User: I have two sequences to work through. Numbering simply runs along each chain.
The target, a HicA family toxin from a bacterial type II toxin-antitoxin system: MFAELRKRVKKLGFRKVRQKGSHIRFVHPDGRKTTIPDHGSKDVPKGLLLKIIRYDLEMDISDFF
The starting binder, a nanobody: QVQLQESGGGLVQAGGSLRLSCAASGSTGGFNYMGWYRQAPGKEREQVAGITGDGSPNYADSVKGRFTISRDNDTVYLQMNSLKPEDTAVYYCAAIFRSPTNPRLLRIYWGQGTQVTVSS

Predicted starting complex, target first:
Amino acid sequence: MFAELRKRVKKLGFRKVRQKGSHIRFVHPDGRKTTIPDHGSKDVPKGLLLKIIRYDLEMDISDFF
Amino acid sequence: QVQLQESGGGLVQAGGSLRLSCAASGSTGGFNYMGWYRQAPGKEREQVAGITGDGSPNYADSVKGRFTISRDNDTVYLQMNSLKPEDTAVYYCAAIFRSPTNPRLLRIYWGQGTQVTVSS
Repeated sequence: MFAELRKRVKKLGFRKVRQKGSHIRFVHPDGRKTTIPDHGSKDVPKGLLLKIIRYDLEMDISDFF
Repeated sequence: QVQLQESGGGLVQAGGSLRLSCAASGSTGGFNYMGWYRQAPGKEREQVAGITGDGSPNYADSVKGRFTISRDNDTVYLQMNSLKPEDTAVYYCAAIFRSPTNPRLLRIYWGQGTQVTVSS
């Protein structure tokens, strides 16, 4: 769910810096950035989830979960 | 394999000071980011302070002006001054390193935690 994804990135040290419409921008102090839709309990499409983890969070998928 | 050794926790009266340390070992390079998180009973883990590999510090609003993060190579220190009872929590060190087998990816390591208790 999008809400769980947002909670997870906050626990990884990302902080909300702005919101434009339904898109929330998160920034980690080390310079990593990601944008996550404010879609509440809707499921995150697998492709988007993998893109965020791999390219925005720069993490191996196994380390995220 | 990176291992984190935390120390410096304990019991202190409100207004007192503690210094936490976190030493990273088993890495072949410098860290990308190291920092401290804390978790009080019944609450979510929250970021407290961190420092990038190039020395840029950051702080949660609740600790700005009271806590100072610093580094010496792969050891990070958190100086906690003017402690309040609401600072009571288990403090966890976290370290982020580039993967040695895939440098485009990051690995995050967590310490076991150290208890900080601030009595009134």
Which part of the target is in play?

Model: A patch with mixed charge. Its helices supply Lys10, Lys11, Leu12, Arg54 and Asp63, its strands Arg15, His28 and Arg32, and its loops Gly13, Pro29, Asp30, Glu58, Met59 and Asp60. Everything said here about structure or binding is computed; none of it has been measured.

User: Trial 1 changes the binder's Tyr33, in CDR1, to lysine: Y33K. How does it fare?

Model: The modelled interaction gets weaker, so the starting sequence remains the working design. Neither version is placed dependably on the target, so there are no contacts to explain the result. All that is certain is that an aromatic ring gives way to a flexible positive charge.

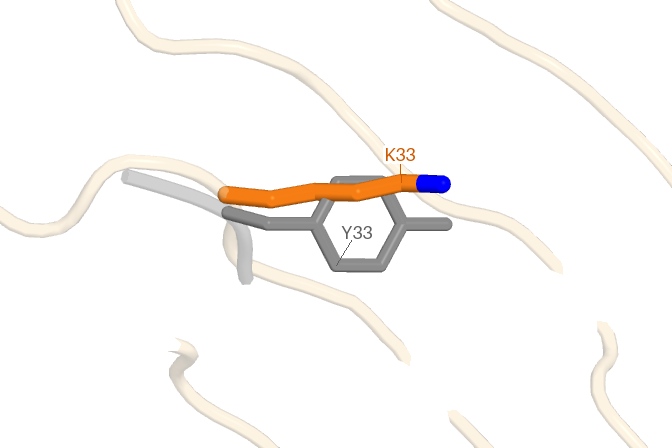
Close-up of Y33K, old side chain in gray and new one in orange; target residues are blue in these views, but none lies close enough to be drawn here. Here and below, any dashes link polar atoms that lie close in one sampled model; the description keeps to bonds found in a majority of the models.

User: Trial 2 makes two neighbouring CDR1 changes, N32R/Y33W. What do they do?

Model: The modelled interface improves greatly, and both changes are kept. The model now has a defined arrangement: the binder's Arg32 forms salt bridges with the target's Asp30 and Glu58 and a hydrogen bond to the backbone of Asp30, while Trp33 lies against His28. Opposite charges probably help, even with the target's own Arg32 nearby. Since the changes arrive together, neither can claim the gain alone.

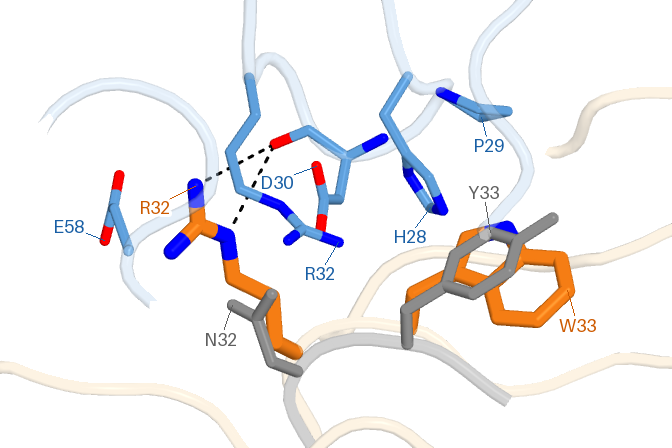
Close-up of N32R/Y33W with the target's His28, Pro29, Asp30, Arg32 and Glu58.

User: Trial 3 turns to CDR3, where Leu105 sits against the target's Glu58, Met59 and Asp60. The change is L105Y. Does tyrosine suit that spot?

Model: Yes, the modelled interaction gets stronger, and Tyr105 joins the working design. It touches the same three residues as leucine did, perhaps covering them better with its larger ring. Elsewhere, Ile96 comes to rest on His28, while Arg32 loses its hydrogen bond to the backbone of Asp30 and Asn58 loses its contact with Pro29.

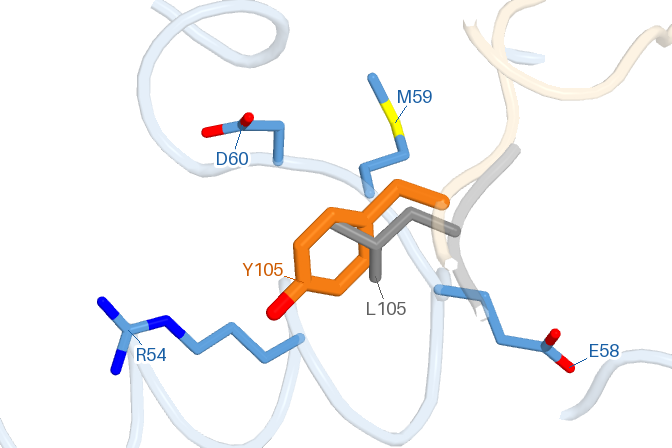
Close-up of L105Y with the target's Arg54, Glu58, Met59 and Asp60.

User: Trial 4 changes Arg107, also in CDR3, to threonine: R107T. What follows?

Model: The modelled interface deteriorates, and arginine stays. Arg107 makes a salt bridge with the target's Asp63; Thr107 only grazes that residue. Losing the charge pair is the likely reason. The binder's Arg98 gains a salt bridge with Glu58, but that doesn't rescue the prediction.

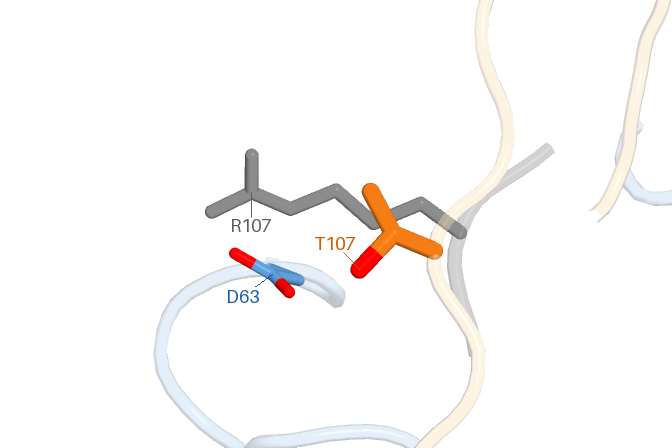
Close-up of R107T with the target's Asp63.

User: Trial 5 pairs a CDR2 change with one in CDR3, N58F/Y105V. Asn58 has only a slight contact with Pro29. What does the pair do?

Model: The modelled interaction gets much weaker, so neither change is kept. Phe58 does gain contact, reaching Arg15 and Pro29, but Val105 keeps only Met59 and Asp60 and loses Glu58. The framework suffers too: Tyr37 loses hydrogen bonds to His28 and to the backbone of Gly13, and Arg45 loses one to the backbone of Lys11. Valine's smaller size may contribute, though the pair can't be separated.

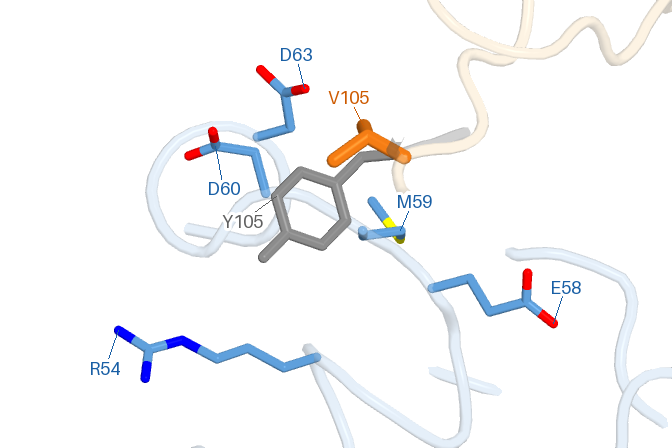
Close-up of Y105V with the target's Arg54, Glu58, Met59, Asp60 and Asp63.

User: Trial 6 is R32T/L106D. Leu106, in CDR3, touches the target's Arg32 and Glu58 and shares a backbone-to-backbone hydrogen bond with Glu58. What happens?

Model: The modelled interface deteriorates severely, and the working design is unchanged. The model no longer finds a dependable placement, so the contacts of both residues are lost. Threonine lacks arginine's positive charge, and aspartate puts a negative one near Glu58; either could hurt, and this trial can't say which matters more.

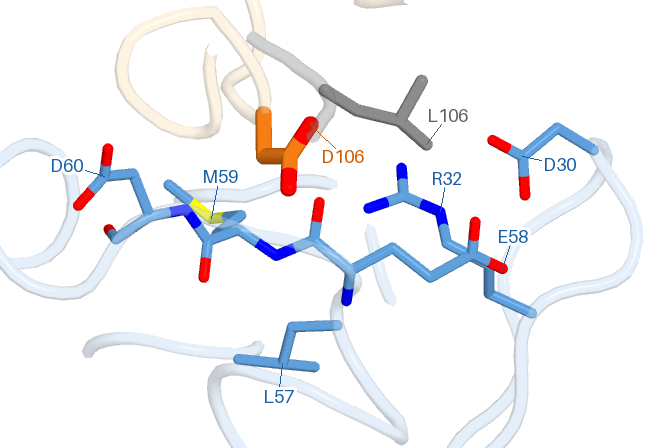
Close-up of L106D, laid onto the earlier design's pose, with the target's Asp30, Arg32, Leu57, Glu58, Met59 and Asp60.

User: Trial 7 puts serine at two CDR3 positions, Y105S/R107S. Can small polar side chains serve there?

Model: Not according to the model: the interaction gets much weaker, and both changes are dropped. Ser105 gains a hydrogen bond to Asp60 but otherwise keeps only Met59, and Ser107 loses the salt bridge with Asp63. The lost ring and lost charge probably both matter, but their shares aren't separated.

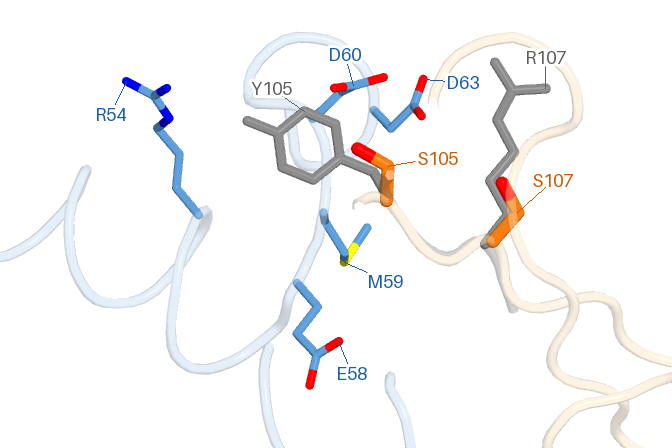
Close-up of Y105S/R107S with the target's Arg54, Glu58, Met59, Asp60 and Asp63.

User: Trial 8 is W33F/I108T. Trp33 now lies against His28, Pro29 and Asp30, and Ile108, in CDR3, against Leu12. What is the result?

Model: The modelled interface improves, and both changes are carried forward. Phe33 keeps all three of tryptophan's contacts, as another aromatic ring plausibly can. Thr108 merely brushes Leu12 and the target's Arg32. Framework Trp110 gains a hydrogen bond to the backbone of Lys11 and contact with Gly13, while Tyr37 loses its hydrogen bond to His28. The contacts don't settle which change helps.

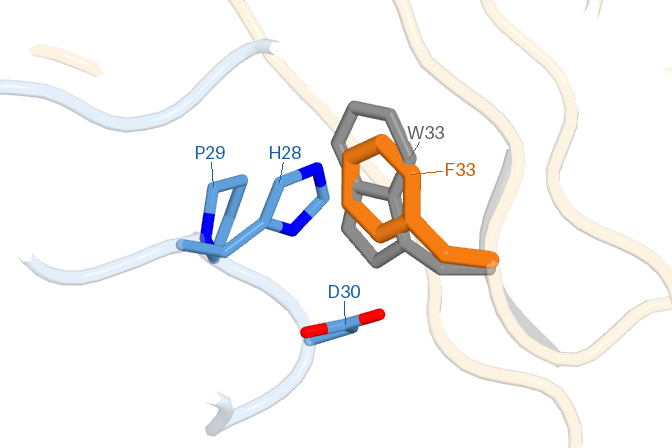
Close-up of W33F with the target's His28, Pro29 and Asp30.

User: Trial 9 puts tryptophan back at 33 and changes Leu106 to tyrosine: F33W/L106Y. Better or worse?

Model: Better: the modelled interaction gets stronger, and both changes enter the working design. Trp33 has the same three contacts as Phe33. Tyr106 keeps the backbone hydrogen bond with Glu58 but gives up leucine's side-chain contacts. Around them, the binder's Arg32 now lies against the target's Arg32, Arg45 gains a hydrogen bond to the backbone of Lys10, and Tyr105 reaches Arg54. These gains may explain the result, but they can't be assigned to either change.

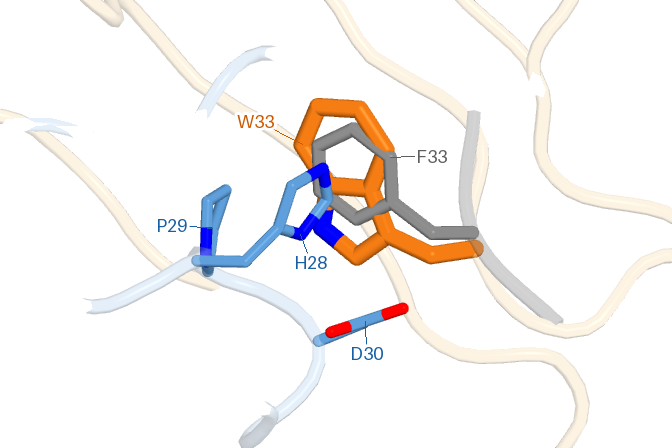
Close-up of F33W with the target's His28, Pro29 and Asp30.

User: Trial 10 replaces both key CDR1 side chains, R32M/W33A. How much does that matter?

Model: A great deal: the modelled interface deteriorates sharply, and Arg32 and Trp33 stay. No dependable placement remains. Methionine can't form arginine's salt bridges with Asp30 and Glu58, and alanine has no ring to set against His28, Pro29 and Asp30. Both losses probably count, though they are tested together.

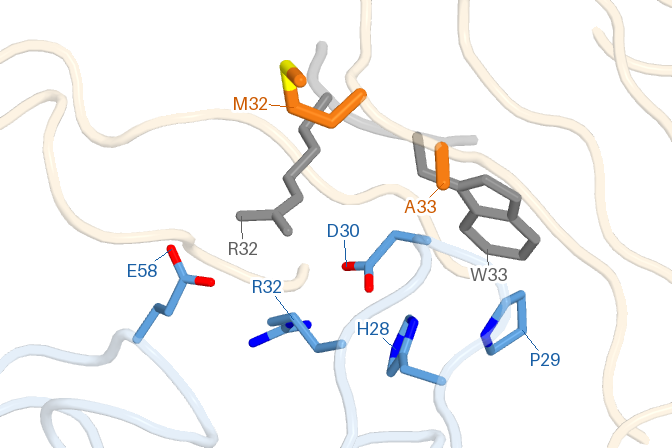
Close-up of R32M/W33A with the target's His28, Pro29, Asp30, Arg32 and Glu58.

User: Trial 11 changes two CDR3 residues, I96Y/N102F. Ile96 rests on His28, and Asn102 has a hydrogen bond to Asp60. Do larger aromatics work there?

Model: The modelled interaction gets much weaker, so both originals remain. The model again can't place the binder dependably, and both contacts go. Tyrosine may be too bulky at 96, and phenylalanine's side chain can't hydrogen-bond to Asp60. The trial doesn't show which change does the harm.

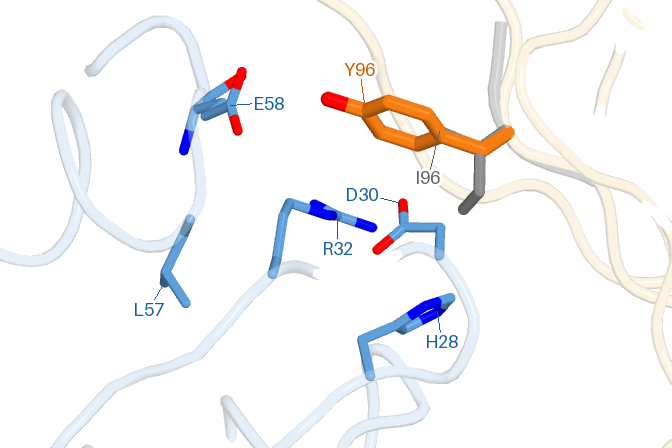
Close-up of I96Y, laid onto the earlier design's pose, with the target's His28, Asp30, Arg32, Leu57 and Glu58.

User: Trial 12 returns both CDR3 tyrosines to leucine, Y105L/Y106L. What changes?

Model: The modelled interface deteriorates, and the tyrosines stay. Leu105 loses Arg54 but keeps Glu58, Met59 and Asp60. Leu106 regains contact with Arg32 and Glu58 and keeps its backbone hydrogen bond. Two hydrogen bonds appear, from the binder's Arg32 to the backbone of Asp30 and from Gln47 to Arg15, but Asn102 loses its own to Asp60. The smaller side chain at 105 may be part of the cost.

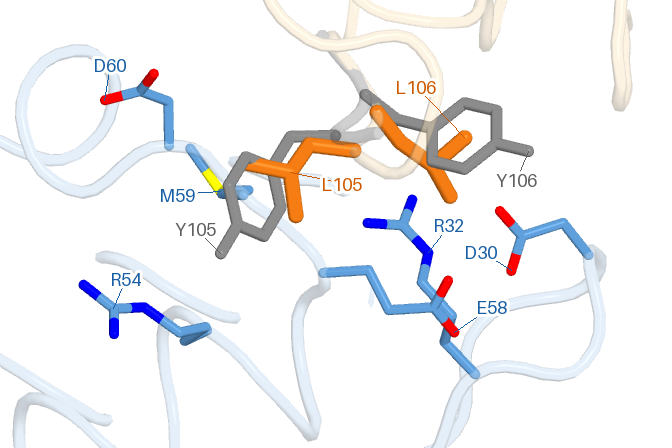
Close-up of Y105L/Y106L with the target's Asp30, Arg32, Arg54, Glu58, Met59 and Asp60.

User: Trial 13 makes a single change in CDR1, R32E. What does reversing the charge do?

Model: The modelled interaction gets much weaker, so arginine stays. The dependable placement disappears. Glutamate would probably be repelled by Asp30 and Glu58, the very residues Arg32 pairs with. With nothing else altered, the loss belongs to position 32.

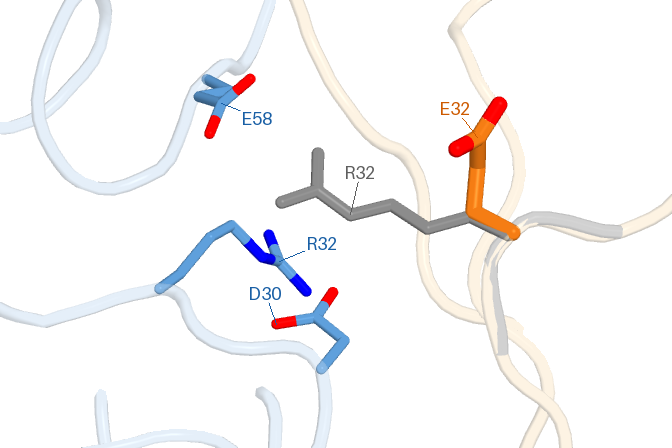
Close-up of R32E, laid onto the earlier design's pose, with the target's Asp30, Arg32 and Glu58.

User: Trial 14 is Y105L/Y106Q, which differs from trial 12 only in having glutamine at 106. Does that matter?

Model: It does: the modelled interface deteriorates severely, and the working design stands. This time no dependable placement survives, and the contacts of both tyrosines go with it. With Leu105 present in both trials, glutamine at 106 does worse than leucine. Its polar, non-aromatic side chain may suit the spot poorly.

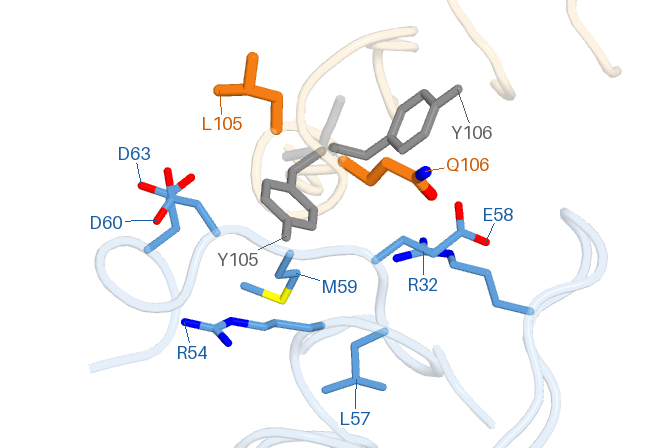
Close-up of Y105L/Y106Q, laid onto the earlier design's pose, with the target's Arg32, Arg54, Leu57, Glu58, Met59, Asp60 and Asp63.

User: Trial 15 combines Y106L/T108R in CDR3. Can a longer, charged residue at 108 find partners?

Model: It finds some, yet the modelled interaction gets much weaker, and neither change is kept. Arg108 lies against Leu12 and hydrogen-bonds to the backbone of Lys11 and Leu12, but it also sits near the target's Arg8, a like charge that may be unfavorable. The whole pose shifts. New contacts include a salt bridge between Arg98 and Glu58, but the binder's Arg32 loses its salt bridge with Asp30, and Tyr37 loses its hydrogen bond to the backbone of Gly13.

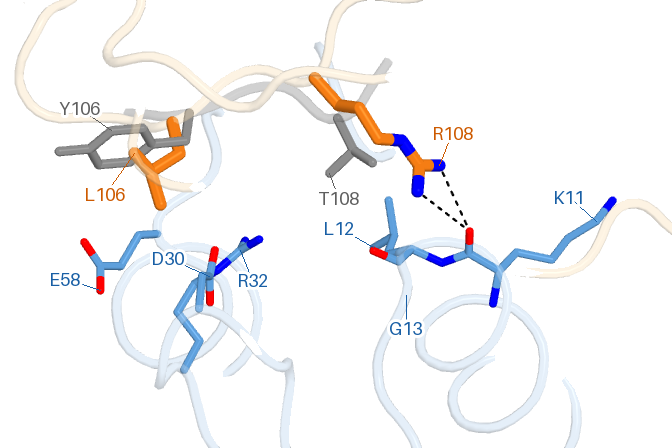
Close-up of Y106L/T108R with the target's Lys11, Leu12, Gly13, Asp30, Arg32 and Glu58.

User: Trial 16 is R32I/W33F, back in CDR1. Is a greasy residue at 32 acceptable beside phenylalanine?

Model: The modelled interface deteriorates greatly, so both originals stay. Phe33 still covers His28, Pro29 and Asp30, but Ile32 has no lasting contact with the target. The missing charge is the likelier cause, though the changes come as a pair. A new salt bridge from Glu44 to Lys10 doesn't make up for it, and Arg45 loses its backbone hydrogen bonds.

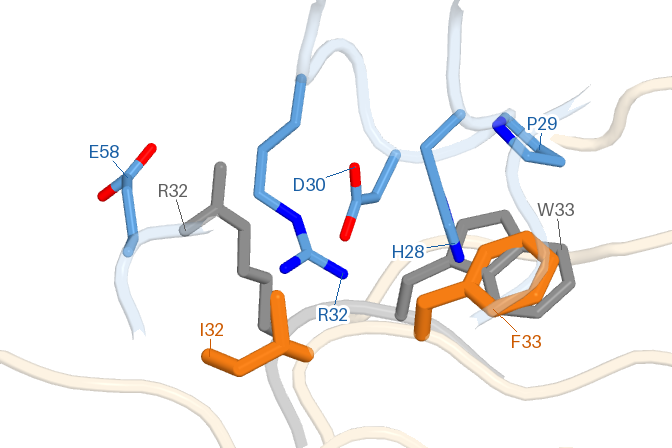
Close-up of R32I/W33F with the target's His28, Pro29, Asp30, Arg32 and Glu58.

User: Trial 17 is I96A/S99I, both in CDR3. Ser99 has only a marginal contact with Asp63. What happens?

Model: The modelled interaction gets weaker, and the working design is kept. Ala96 loses the contact with His28 and only skims Asp30 and Arg32, probably because it is so small. Ile99 gains little, just light touches on Asp60 and Asp63. Gln47 picks up a hydrogen bond to Arg15, without rescuing the prediction.

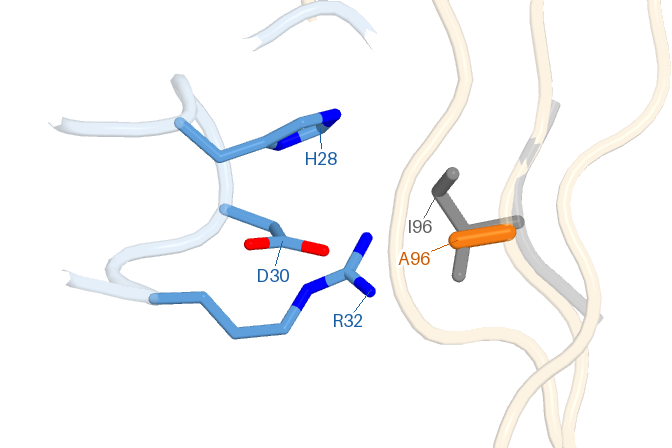
Close-up of I96A with the target's His28, Asp30 and Arg32.

User: Which design comes out best overall?

Model: The one from trial 9. It differs from the start by N32R, Y33W, L105Y, L106Y and I108T, and its predicted interaction is far stronger, with a confidently modelled interface.
The best design: QVQLQESGGGLVQAGGSLRLSCAASGSTGGFRWMGWYRQAPGKEREQVAGITGDGSPNYADSVKGRFTISRDNDTVYLQMNSLKPEDTAVYYCAAIFRSPTNPRYYRTYWGQGTQVTVSS

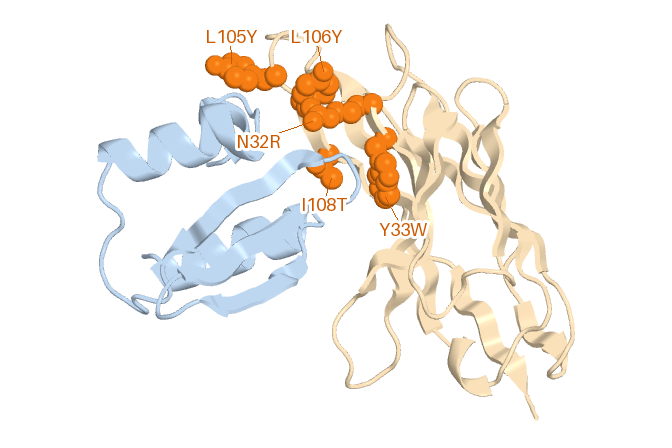
The whole complex, target in pale blue and binder in pale orange, with the side chains that differ from the start shown as orange spheres.

User: So what does this target want from a binder?

Model: The predictions favor a positive charge at 32, facing Asp30 and Glu58. Glutamate there is harmful by itself, and threonine, methionine and isoleucine all do badly in pairs. Next to it, 33 favors a broad aromatic over His28, Pro29 and Asp30; tryptophan and phenylalanine make the same contacts.

In CDR3, tyrosine at 105 beats leucine when tested alone, and smaller side chains there appear only in weaker pairs. Arginine at 107 is favored for its salt bridge with Asp63. Position 106 holds a backbone hydrogen bond to Glu58; tyrosine is in the best design, but its own share is unproven, and aspartate and glutamine are best avoided. Ile96 seems a good size for His28, and Asn102 offers Asp60 a hydrogen bond, though both were tested only in pairs. Threonine at 108 is a safer choice than arginine, with the same caution.

Framework residues Tyr37, Arg45, Gln47 and Trp110 also touch the target, but were never varied. Above all, the predictions advise against removing or reversing the charge at 32, and against trading the large ring at 105 or the charge at 107 for something small.